Engineer: The target is a ParB-like nuclease family protein from Actinoplanes.

Target sequence: MTVRRMPLTEVLAAFRPAFGGVTWKRAIPGILADPDSAQVVELLRAELVLHGGFAEPILVDPGAREILDGMHRIAAAVLTEHDALDLTDTEADLPEKRLVLATLGVAAMSSGAVDRLARALRSFPLAGGWTTCGMLFPGDDQVSGWWRCPPGQDTTLGAELVVRATRAGVPVSLISITGVDEPDEPE

Starting nanobody, numbered sequentially: QVQLVESGGGLVQPGGSLRLSCAASGFTISDYRMTWVRQAPGKGPEWIAVIYDDGSTDRTDSTKGRFTISRDNAKNTLYLQMTSLKPEDTALYYCAKSEGGRYDYFVFYRGPGTQVTVSS

In silico complex, binder last:
């Protein structure tokens, strides 16, 4: 068991931000300067207020003293002045989420529709955790994207994409959901 | 402010080669994971290759030894060298800035893409 709870101030002192060569003073404003990242951070702040913590530990490399995964969650914790975070140095301690390609049919495609879909579908809760999409890839009459999907939630993800797109004023149909092979660790 | 602009696409015969470029501005590419992604007509996006901040790379099996990602940090430019091109490589190619791992949230910027068409 490598999951442990660490005070936020101690996390910031013990570990460098992901990508090395930057300080926390620079990294957090950099995350917030990107509107999509700022929206994700705001959703994560709401999760902290509601639940008092995150469902998933932050992934660290203690030897390199680096954050490997969890930069947006750390930013949310800093902005909320949250007291402590759960950390792990072991990927097996993280909930398994599969990268899933979903394709949605969009009858009235436009750049405005894609923008509304990107905001509406970027990140939302499912059973077992949050799902997130980095970006949408528009086609002629469809959009595709990659979502991190909690185990067993493909059908629920599809239904939520349709509901949320409708709420955003861009009705869609679900064309497909398929699992995606991801790159291995660096050679 | 962040901007990515792909170039170097075009029409090429099967077996040909192309080098795609991606000029980045508003950020330093060596600070981030950078990827090439393609989207063929009527299909979803497919990641092709990634270069990490430490310079190590990975690529998908579908391009097995034919495509090479690289960067020139002094020019703030990402490259994709493509060889032995096949008709199934026909797609719109994007370069992209990404952040986080398998278990974190994606922060993602991409350019408008450059079209590669492989046709006899």
């Amino acid at each position: 068991m490598t999951v442990r709870r660490m005070p936020l101030t101690e996390v910031l002192a013990a570990f460098r931000p992901a990508f090395g060569g930057v300080t926390w003073k620079r990294a957090i404003p950099g995350i917030l300067a990107d509107p999509d990242s700022a929206q994700v951070v705001e959703l994560l702040r709401a999760e902290l207020v509601l639940h008092g913590g995150f469902a998933e530990p932050i992934l660290v490399d203690p030897g390199a003293r680096e954050i490997l995964d969890g930069m947006h969650r750390i930013a949310a914790a800093v902005l909320t002045e949250h007291d402590a975070l759960d950390l792990t140095d072991t990927e097996a301690d993280l909930p398994e989420k599969r990268l899933v390609l979903a394709t949605l049919g969009v009858a009235a495609m436009s750049s405005g529709a894609v923008d509304r879909l990107a905001r509406a579908l970027r990140s939302f809760p499912l059973a077992g955790g949050w799902t997130t999409c980095g970006m949408l890839f528009p086609g002629d009459d469809q959009v595709s994207g990659w979502w991190r999907c909690p185990p067993g939630q493909d059908t629920t993800l599809g239904a939520e994409l349709v509901v949320r797109a409708t709420r955003a004023g861009v009705p869609v149909s679900l064309i497909s959901i398929t699992g995606v092979d991801e790159p291995d660790e660096p050679e | 402010q962040v901007q990515l602009v792909e170039s170097g696409g075009g029409l090429v015969q099967p077996g040909g080669s192309l080098r795609l470029s991606c000029a980045a501005s508003g950020f330093t590419i060596s600070d981030y994971r950078m990827t090439w992604v393609r989207q063929a007509p009527g299909k979803g996006p497919e990641w092709i290759a990634v270069i990490y901040d430490d310079g190590s790379t990975d690529r998908t099996d579908s391009t097995k030894g034919r495509f090479t990602i690289s960067r020139d940090n002094a020019k703030n430019t990402l490259y994709l060298q493509m060889t032995s091109l096949k008709p199934e490589d026909t797609a719109l190619y994007y370069c992209a800035k990404s952040e986080g791992g398998r278990y974190d949230y994606f922060v993602f910027y991409r350019g408008p893409g450059t079209q590669v068409t492989v046709s006899s």

Analyst: Every structure and outcome here is a computed prediction, not a lab measurement.

Engineer: Is the nanobody variant p.Asp58Thr better, worse or the same for binding?

Analyst: Predicted better, so it becomes the parent. Both residues at this CDR2 position hydrogen-bond to the backbone of target Asp184. Threonine probably helps by keeping that bond without bringing negative charge to an acidic stretch.

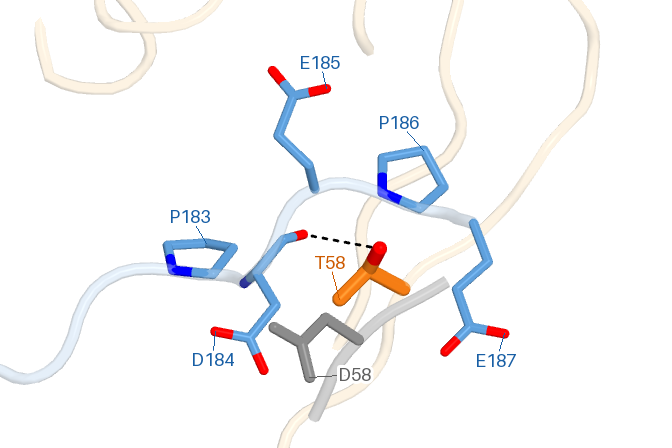
Replacement p.Asp58Thr beside target Pro183 to Glu187, with the old side chain gray, the new orange and target residues blue. Only one of the repeated predictions is pictured each time, with dashes for its possible hydrogen bonds; only those that persist from model to model count as bonds in the text.

Engineer: Briefly: p.Asp31Gln and binding?

Analyst: No appreciable predicted effect, so the parent stays. Either CDR1 residue only grazes the target's Phe19 to Val22 stretch.

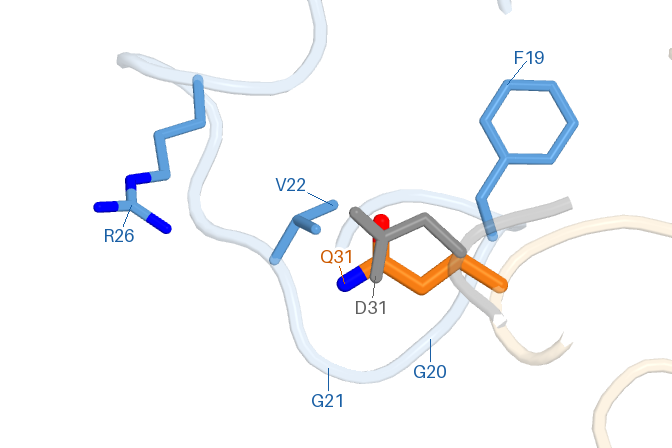
Replacement p.Asp31Gln near target Phe19, Gly20 and Arg26.

Engineer: If the parent acquires p.Thr58Ser, which way does binding move?

Analyst: Probably nowhere, as modelled; Thr58 stays. Serine keeps the bond to target Asp184, suggesting that either small hydroxyl side chain serves.

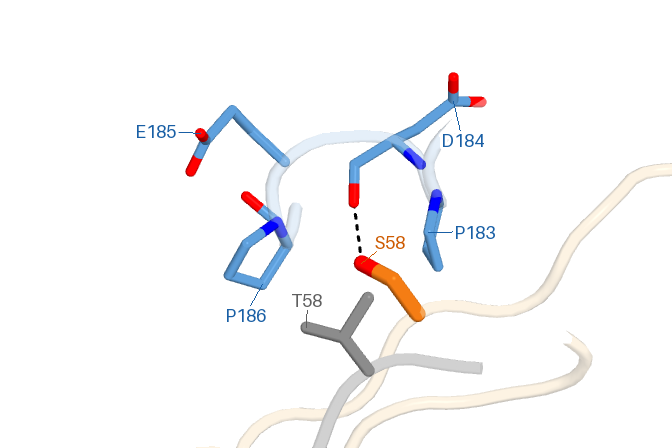
Replacement p.Thr58Ser beside target Pro183 to Pro186.

Engineer: Sort p.Thr57Tyr with p.Gly100Val and p.Phe106Ala: stronger binder, weaker binder or no change.

Analyst: Weaker binder, by prediction. In the parent, CDR3's Phe106 shares a backbone hydrogen bond with target Gly134, while the other two hardly reach the target. The variant cannot be placed reliably, so contacts offer no explanation.

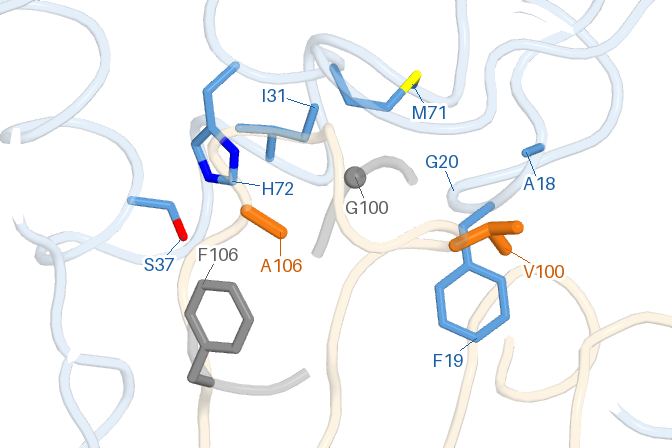
Replacements p.Phe106Ala and p.Gly100Val, overlaid on the parent's pose, near target Phe19, Ser37 and His72.

Engineer: Does combining p.Asp53Met, p.Arg102Leu and p.Phe106Lys strengthen, weaken or preserve binding?

Analyst: Weakens, by this prediction. The parent's Asp53 rests against target Phe19, but the variant's pose is uncertain. Losing the aromatic ring at binder position 106 is again a possible cause, though not isolated.

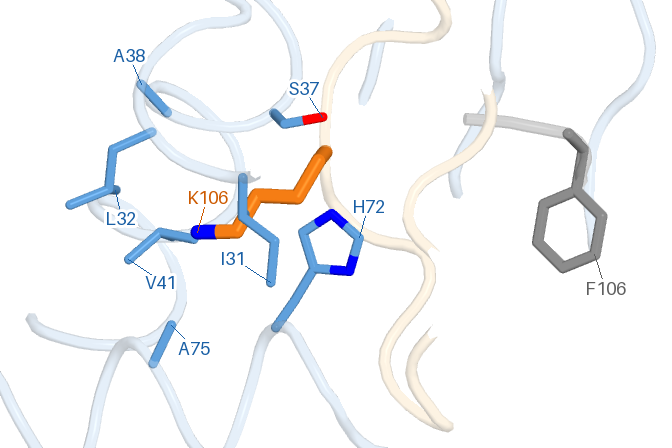
Replacement p.Phe106Lys, overlaid on the parent's pose, near target Ile31, Ser37 and His72.

Engineer: Is the variant with p.Ser56Thr, p.Tyr105Lys and p.Phe108Asn stronger or weaker?

Analyst: Predicted stronger, and all three carry forward. Binder Lys105 forms a salt bridge with target Glu182, where tyrosine has no stable partner. Binder position 108 trades packing against target Met135 and Trp146 for hydrogen bonds to Asp34 and Ser37, which suit an amide. Position 56 loses target Pro186 and the pose shifts, so credit cannot be assigned.

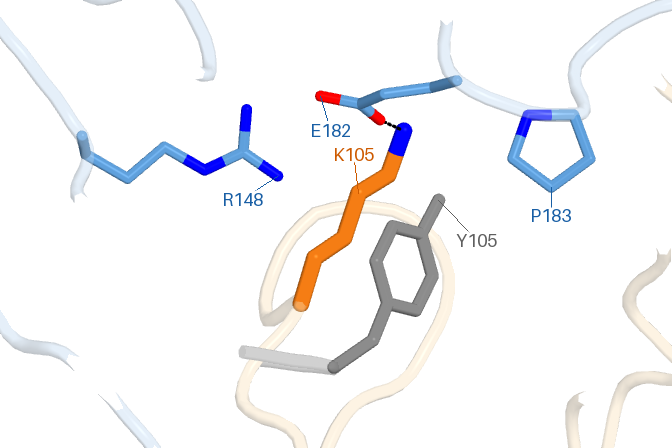
Replacement p.Tyr105Lys near target Arg148, Glu182 and Pro183.

Engineer: Is p.Arg59Asn with p.Gly100Ser and p.Tyr109Ala better, worse or the same?

Analyst: Far worse, as modelled. Binder position 59 loses its backbone bond to target Asp184 and its contact with Glu187; the other two have little contact to lose. The pose shifts, and binder Asp31 releases target Gly20 and Arg26.

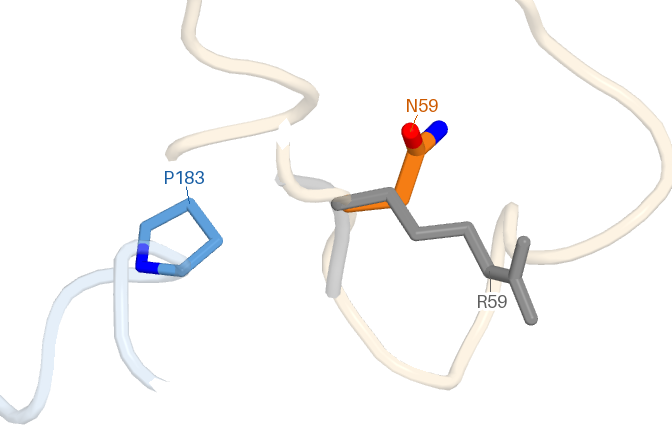
Replacement p.Arg59Asn near target Pro183, with the parent overlaid on the new pose.

Engineer: Briefly: p.Tyr32Val, p.Thr58Leu and p.Gly100Trp together?

Analyst: They greatly impair predicted binding. Valine loses the tyrosine's packing against target Phe19 and Gly20. Leucine still lies along target Pro183 to Glu185 but has no hydroxyl to bond with their backbone. Tryptophan merely brushes target Ala18.

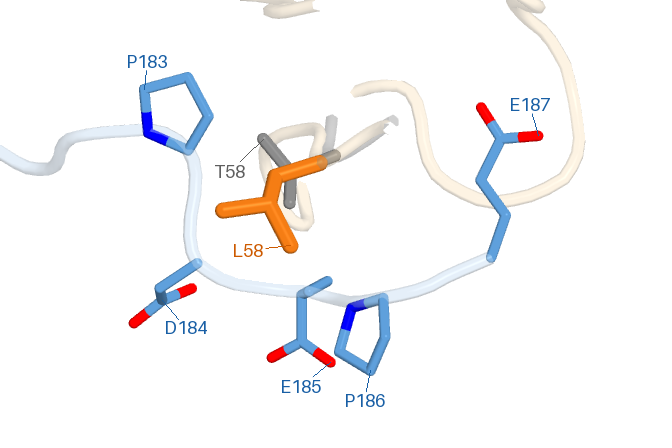
Replacement p.Thr58Leu beside target Pro183 to Glu187.

Engineer: If the parent acquires p.Tyr32Gln, p.Lys105Tyr and p.Val107Tyr, where does binding go?

Analyst: Sharply downward, in the prediction. Binder Gln32 keeps target Phe19 but loses Gly20. Position 105 exchanges its salt bridge for contact with target His72, and position 107 loses its backbone bond to target Met135, perhaps because tyrosine is too bulky there.

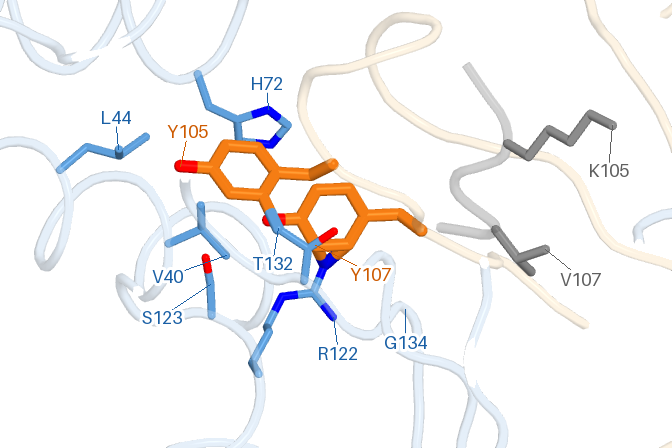
Replacements p.Lys105Tyr and p.Val107Tyr near target His72 and Gly134, with the parent overlaid on the new pose.

Engineer: Sort p.Tyr52Trp with p.Lys105Tyr and p.Phe106Trp: stronger, weaker or no change.

Analyst: Stronger binder, by prediction, and the new parent. Binder Trp52 lies against target Glu185 and Pro186, where tyrosine only skims Pro183. Tyr105 gives up the salt bridge for target Leu99, Trp146 and Pro183. Trp106 covers much the same patch as phenylalanine, around target Val40 and His72. Broader aromatic packing plausibly outweighs the lost charge pair.

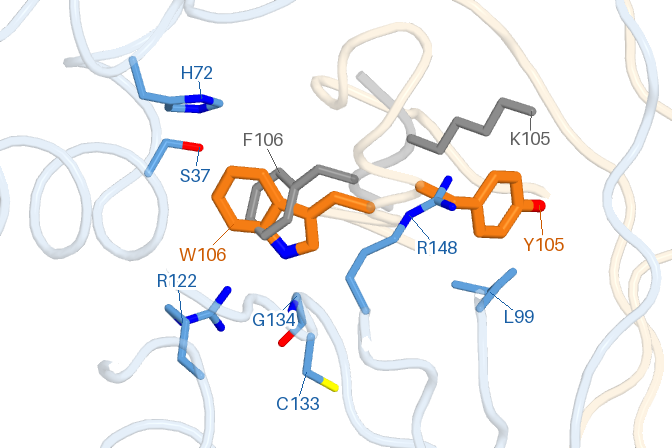
Replacements p.Phe106Trp and p.Lys105Tyr near target Ser37, His72 and Leu99.

Engineer: Does p.Tyr105Phe strengthen, weaken or preserve binding?

Analyst: Preserves it, by this prediction; the parent stays. The ring moves to target Val40, His72 and Thr132 to Gly134, which Trp106 covers in the parent. The hydroxyl seems dispensable, though the arrangement changes.

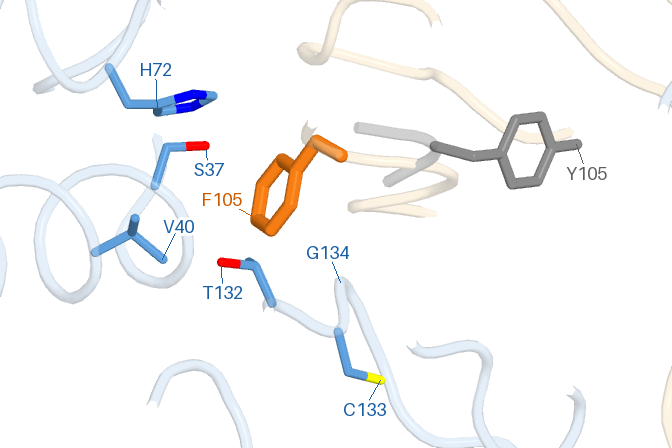
Replacement p.Tyr105Phe near target Val40 and His72, with the parent overlaid on the new pose.

Engineer: Is the variant with p.Thr56Tyr, p.Thr57Tyr and p.Tyr105Phe stronger or weaker?

Analyst: Predicted weaker. Binder Tyr56 keeps target Pro186, Tyr57 finds no lasting partner, and Phe105 leaves its hydrophobic patch. Since p.Tyr105Phe alone is neutral, the added tyrosines probably contribute, by themselves or in combination with it.

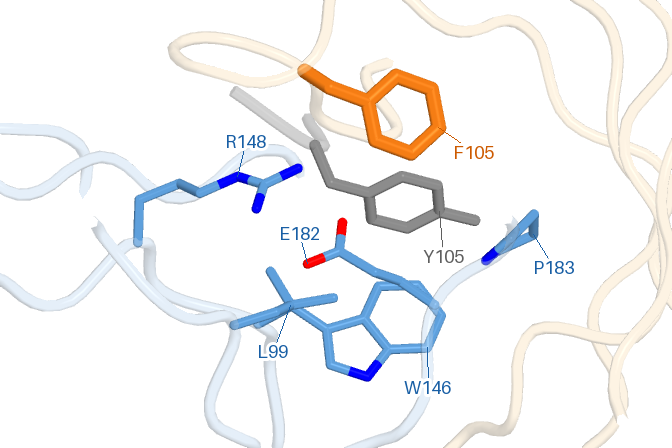
Replacement p.Tyr105Phe near target Leu99, Trp146 and Arg148.

Engineer: Is p.Thr58Trp with p.Val107Trp and p.Asn108Lys better, worse or the same?

Analyst: Far worse, as computed. Binder positions 58 and 107 lose their bonds to the target backbone at Asp184 and Met135, respectively, suggesting that tryptophan is too large. Lys108 gains a salt bridge with target Asp34 but sits near the target's positive Arg122.

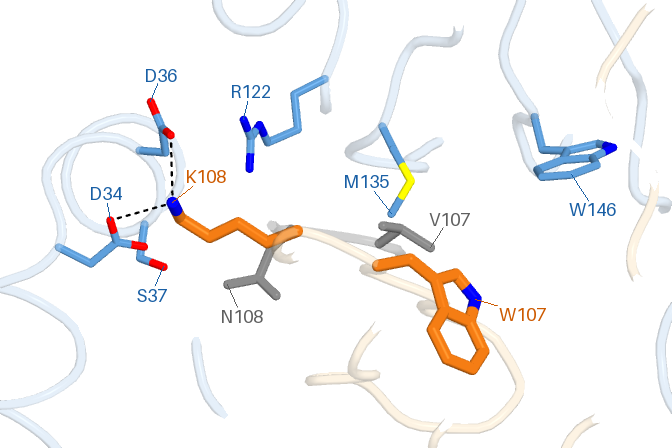
Replacements p.Asn108Lys and p.Val107Trp near target Asp34, Arg122 and Met135.

Engineer: Briefly: p.Asp31Ile, p.Tyr32Arg and p.Trp52Tyr together?

Analyst: They severely impair predicted binding. CDR1 loses its packing along target Phe19 to Gly21 and its backbone bond to Gly20, while binder position 52 releases target Glu185 and Pro186. Either loss could matter.

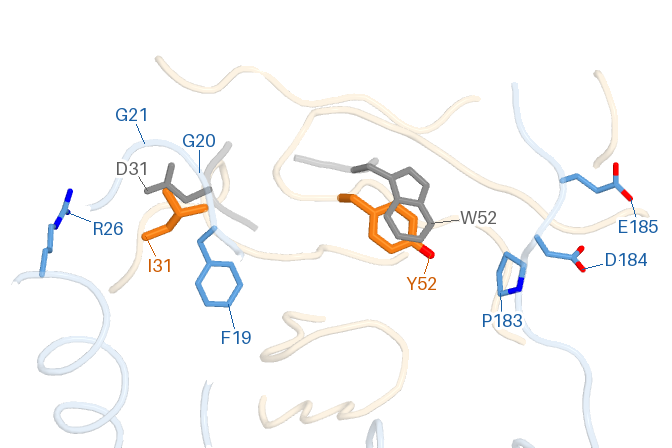
Replacements p.Asp31Ile and p.Trp52Tyr near target Phe19, Gly20 and Glu185.

Engineer: If the parent acquires p.Glu99Asp, p.Arg102Lys and p.Tyr103Glu, which way does binding move?

Analyst: Steeply downward, as modelled. The shorter binder Asp99 loses target Phe19 and Ser37. Lys102, though still positive, loses arginine's salt bridges to target Glu91 and Glu185. Glu103 gives up target Leu59 and Glu91 and brings negative charge near Asp69.

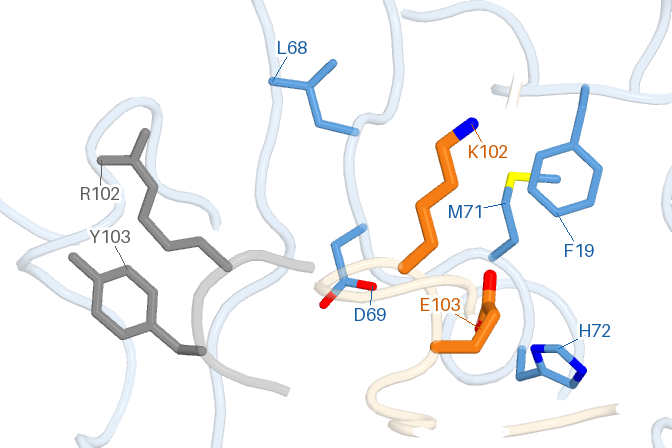
Replacements p.Tyr103Glu and p.Arg102Lys near target Leu68 and Asp69, with the parent overlaid on the new pose.

Engineer: Sort p.Tyr105Gly with p.Trp106Pro and p.Val107Phe: stronger, weaker or no change.

Analyst: Much weaker binder, by prediction. Glycine and proline retain almost none of the two aromatic residues' packing, and binder Phe107 loses the backbone bond to target Met135. That probably loosens CDR3's main hold.

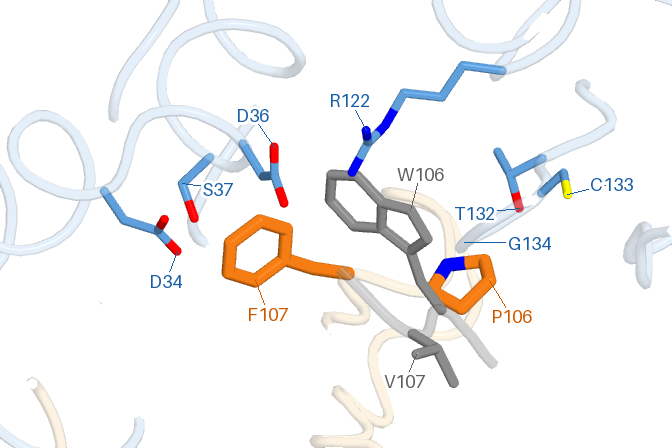
Replacements p.Trp106Pro and p.Val107Phe near target Ser37, Thr132 and Gly134.

Engineer: Does combining p.Asp31Tyr, p.Tyr105Ile and p.Trp106Arg strengthen, weaken or preserve binding?

Analyst: Weakens it greatly, by this prediction. Binder Tyr31 loses target Gly20 and Gly21. Ile105 keeps target Leu99 and Pro183 but not Trp146. Arg106 hydrogen-bonds to target Thr132 yet leaves Val40 and His72, a patch apparently better suited to a ring.

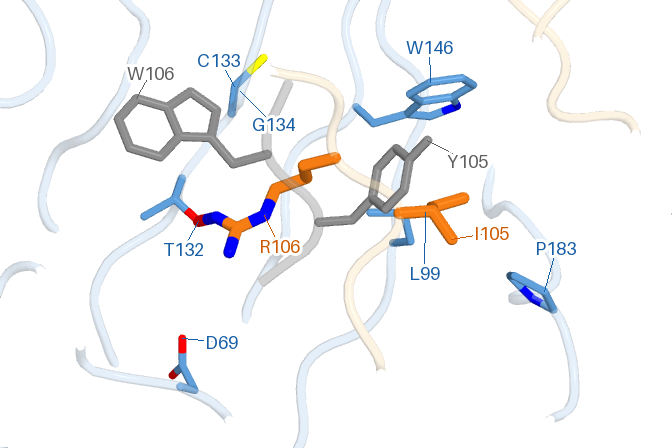
Replacements p.Trp106Arg and p.Tyr105Ile near target Leu99, Thr132 and Trp146.

Engineer: Which design is best overall?

Analyst: The one carrying p.Tyr52Trp, p.Ser56Thr, p.Asp58Thr, p.Phe106Trp and p.Phe108Asn, with tyrosine restored at 105. It is predicted to bind far better than the start, with moderate confidence in its interface.

Final sequence: QVQLVESGGGLVQPGGSLRLSCAASGFTISDYRMTWVRQAPGKGPEWIAVIWDDGTTTRTDSTKGRFTISRDNAKNTLYLQMTSLKPEDTALYYCAKSEGGRYDYWVNYRGPGTQVTVSS

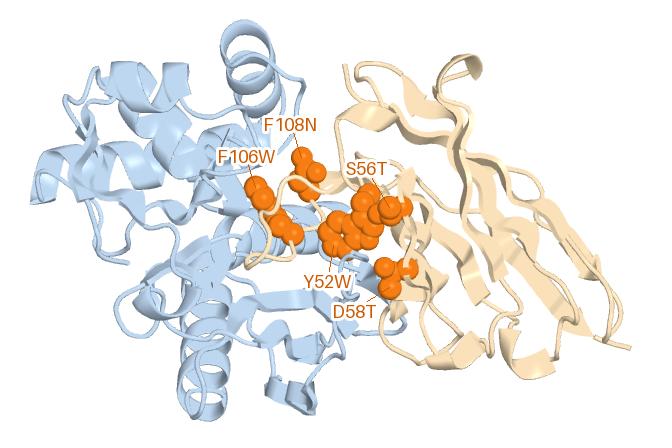
The final complex, with the target pale blue, the binder pale orange and side chains that differ from the start as orange spheres.

Engineer: What does this target want from a binder?

Analyst: The predictions favor aromatics in CDR3: Trp106 against target Val40, His72 and Thr132 to Gly134, and tyrosine or phenylalanine at 105. Compact Val107 pairs with the backbone of target Met135, polar Asn108 bonds to target Asp34, and Arg102 and Tyr103 engage target Glu91.

Along the target's acidic, proline-rich tail, they favor a small hydroxyl residue at binder position 58 and a broad ring at 52. Binder Asp31 and Tyr32 hold the target's Phe19 to Gly21 loop, while hydrophobic framework residues Val37, Pro45 and Trp47 cover target Trp146.

They disfavor aspartate at binder position 58. Less certainly, because these replacements come in groups, they also disfavor bulk at 58 or 107, acid at 103, and losing the rings at 32 or 106.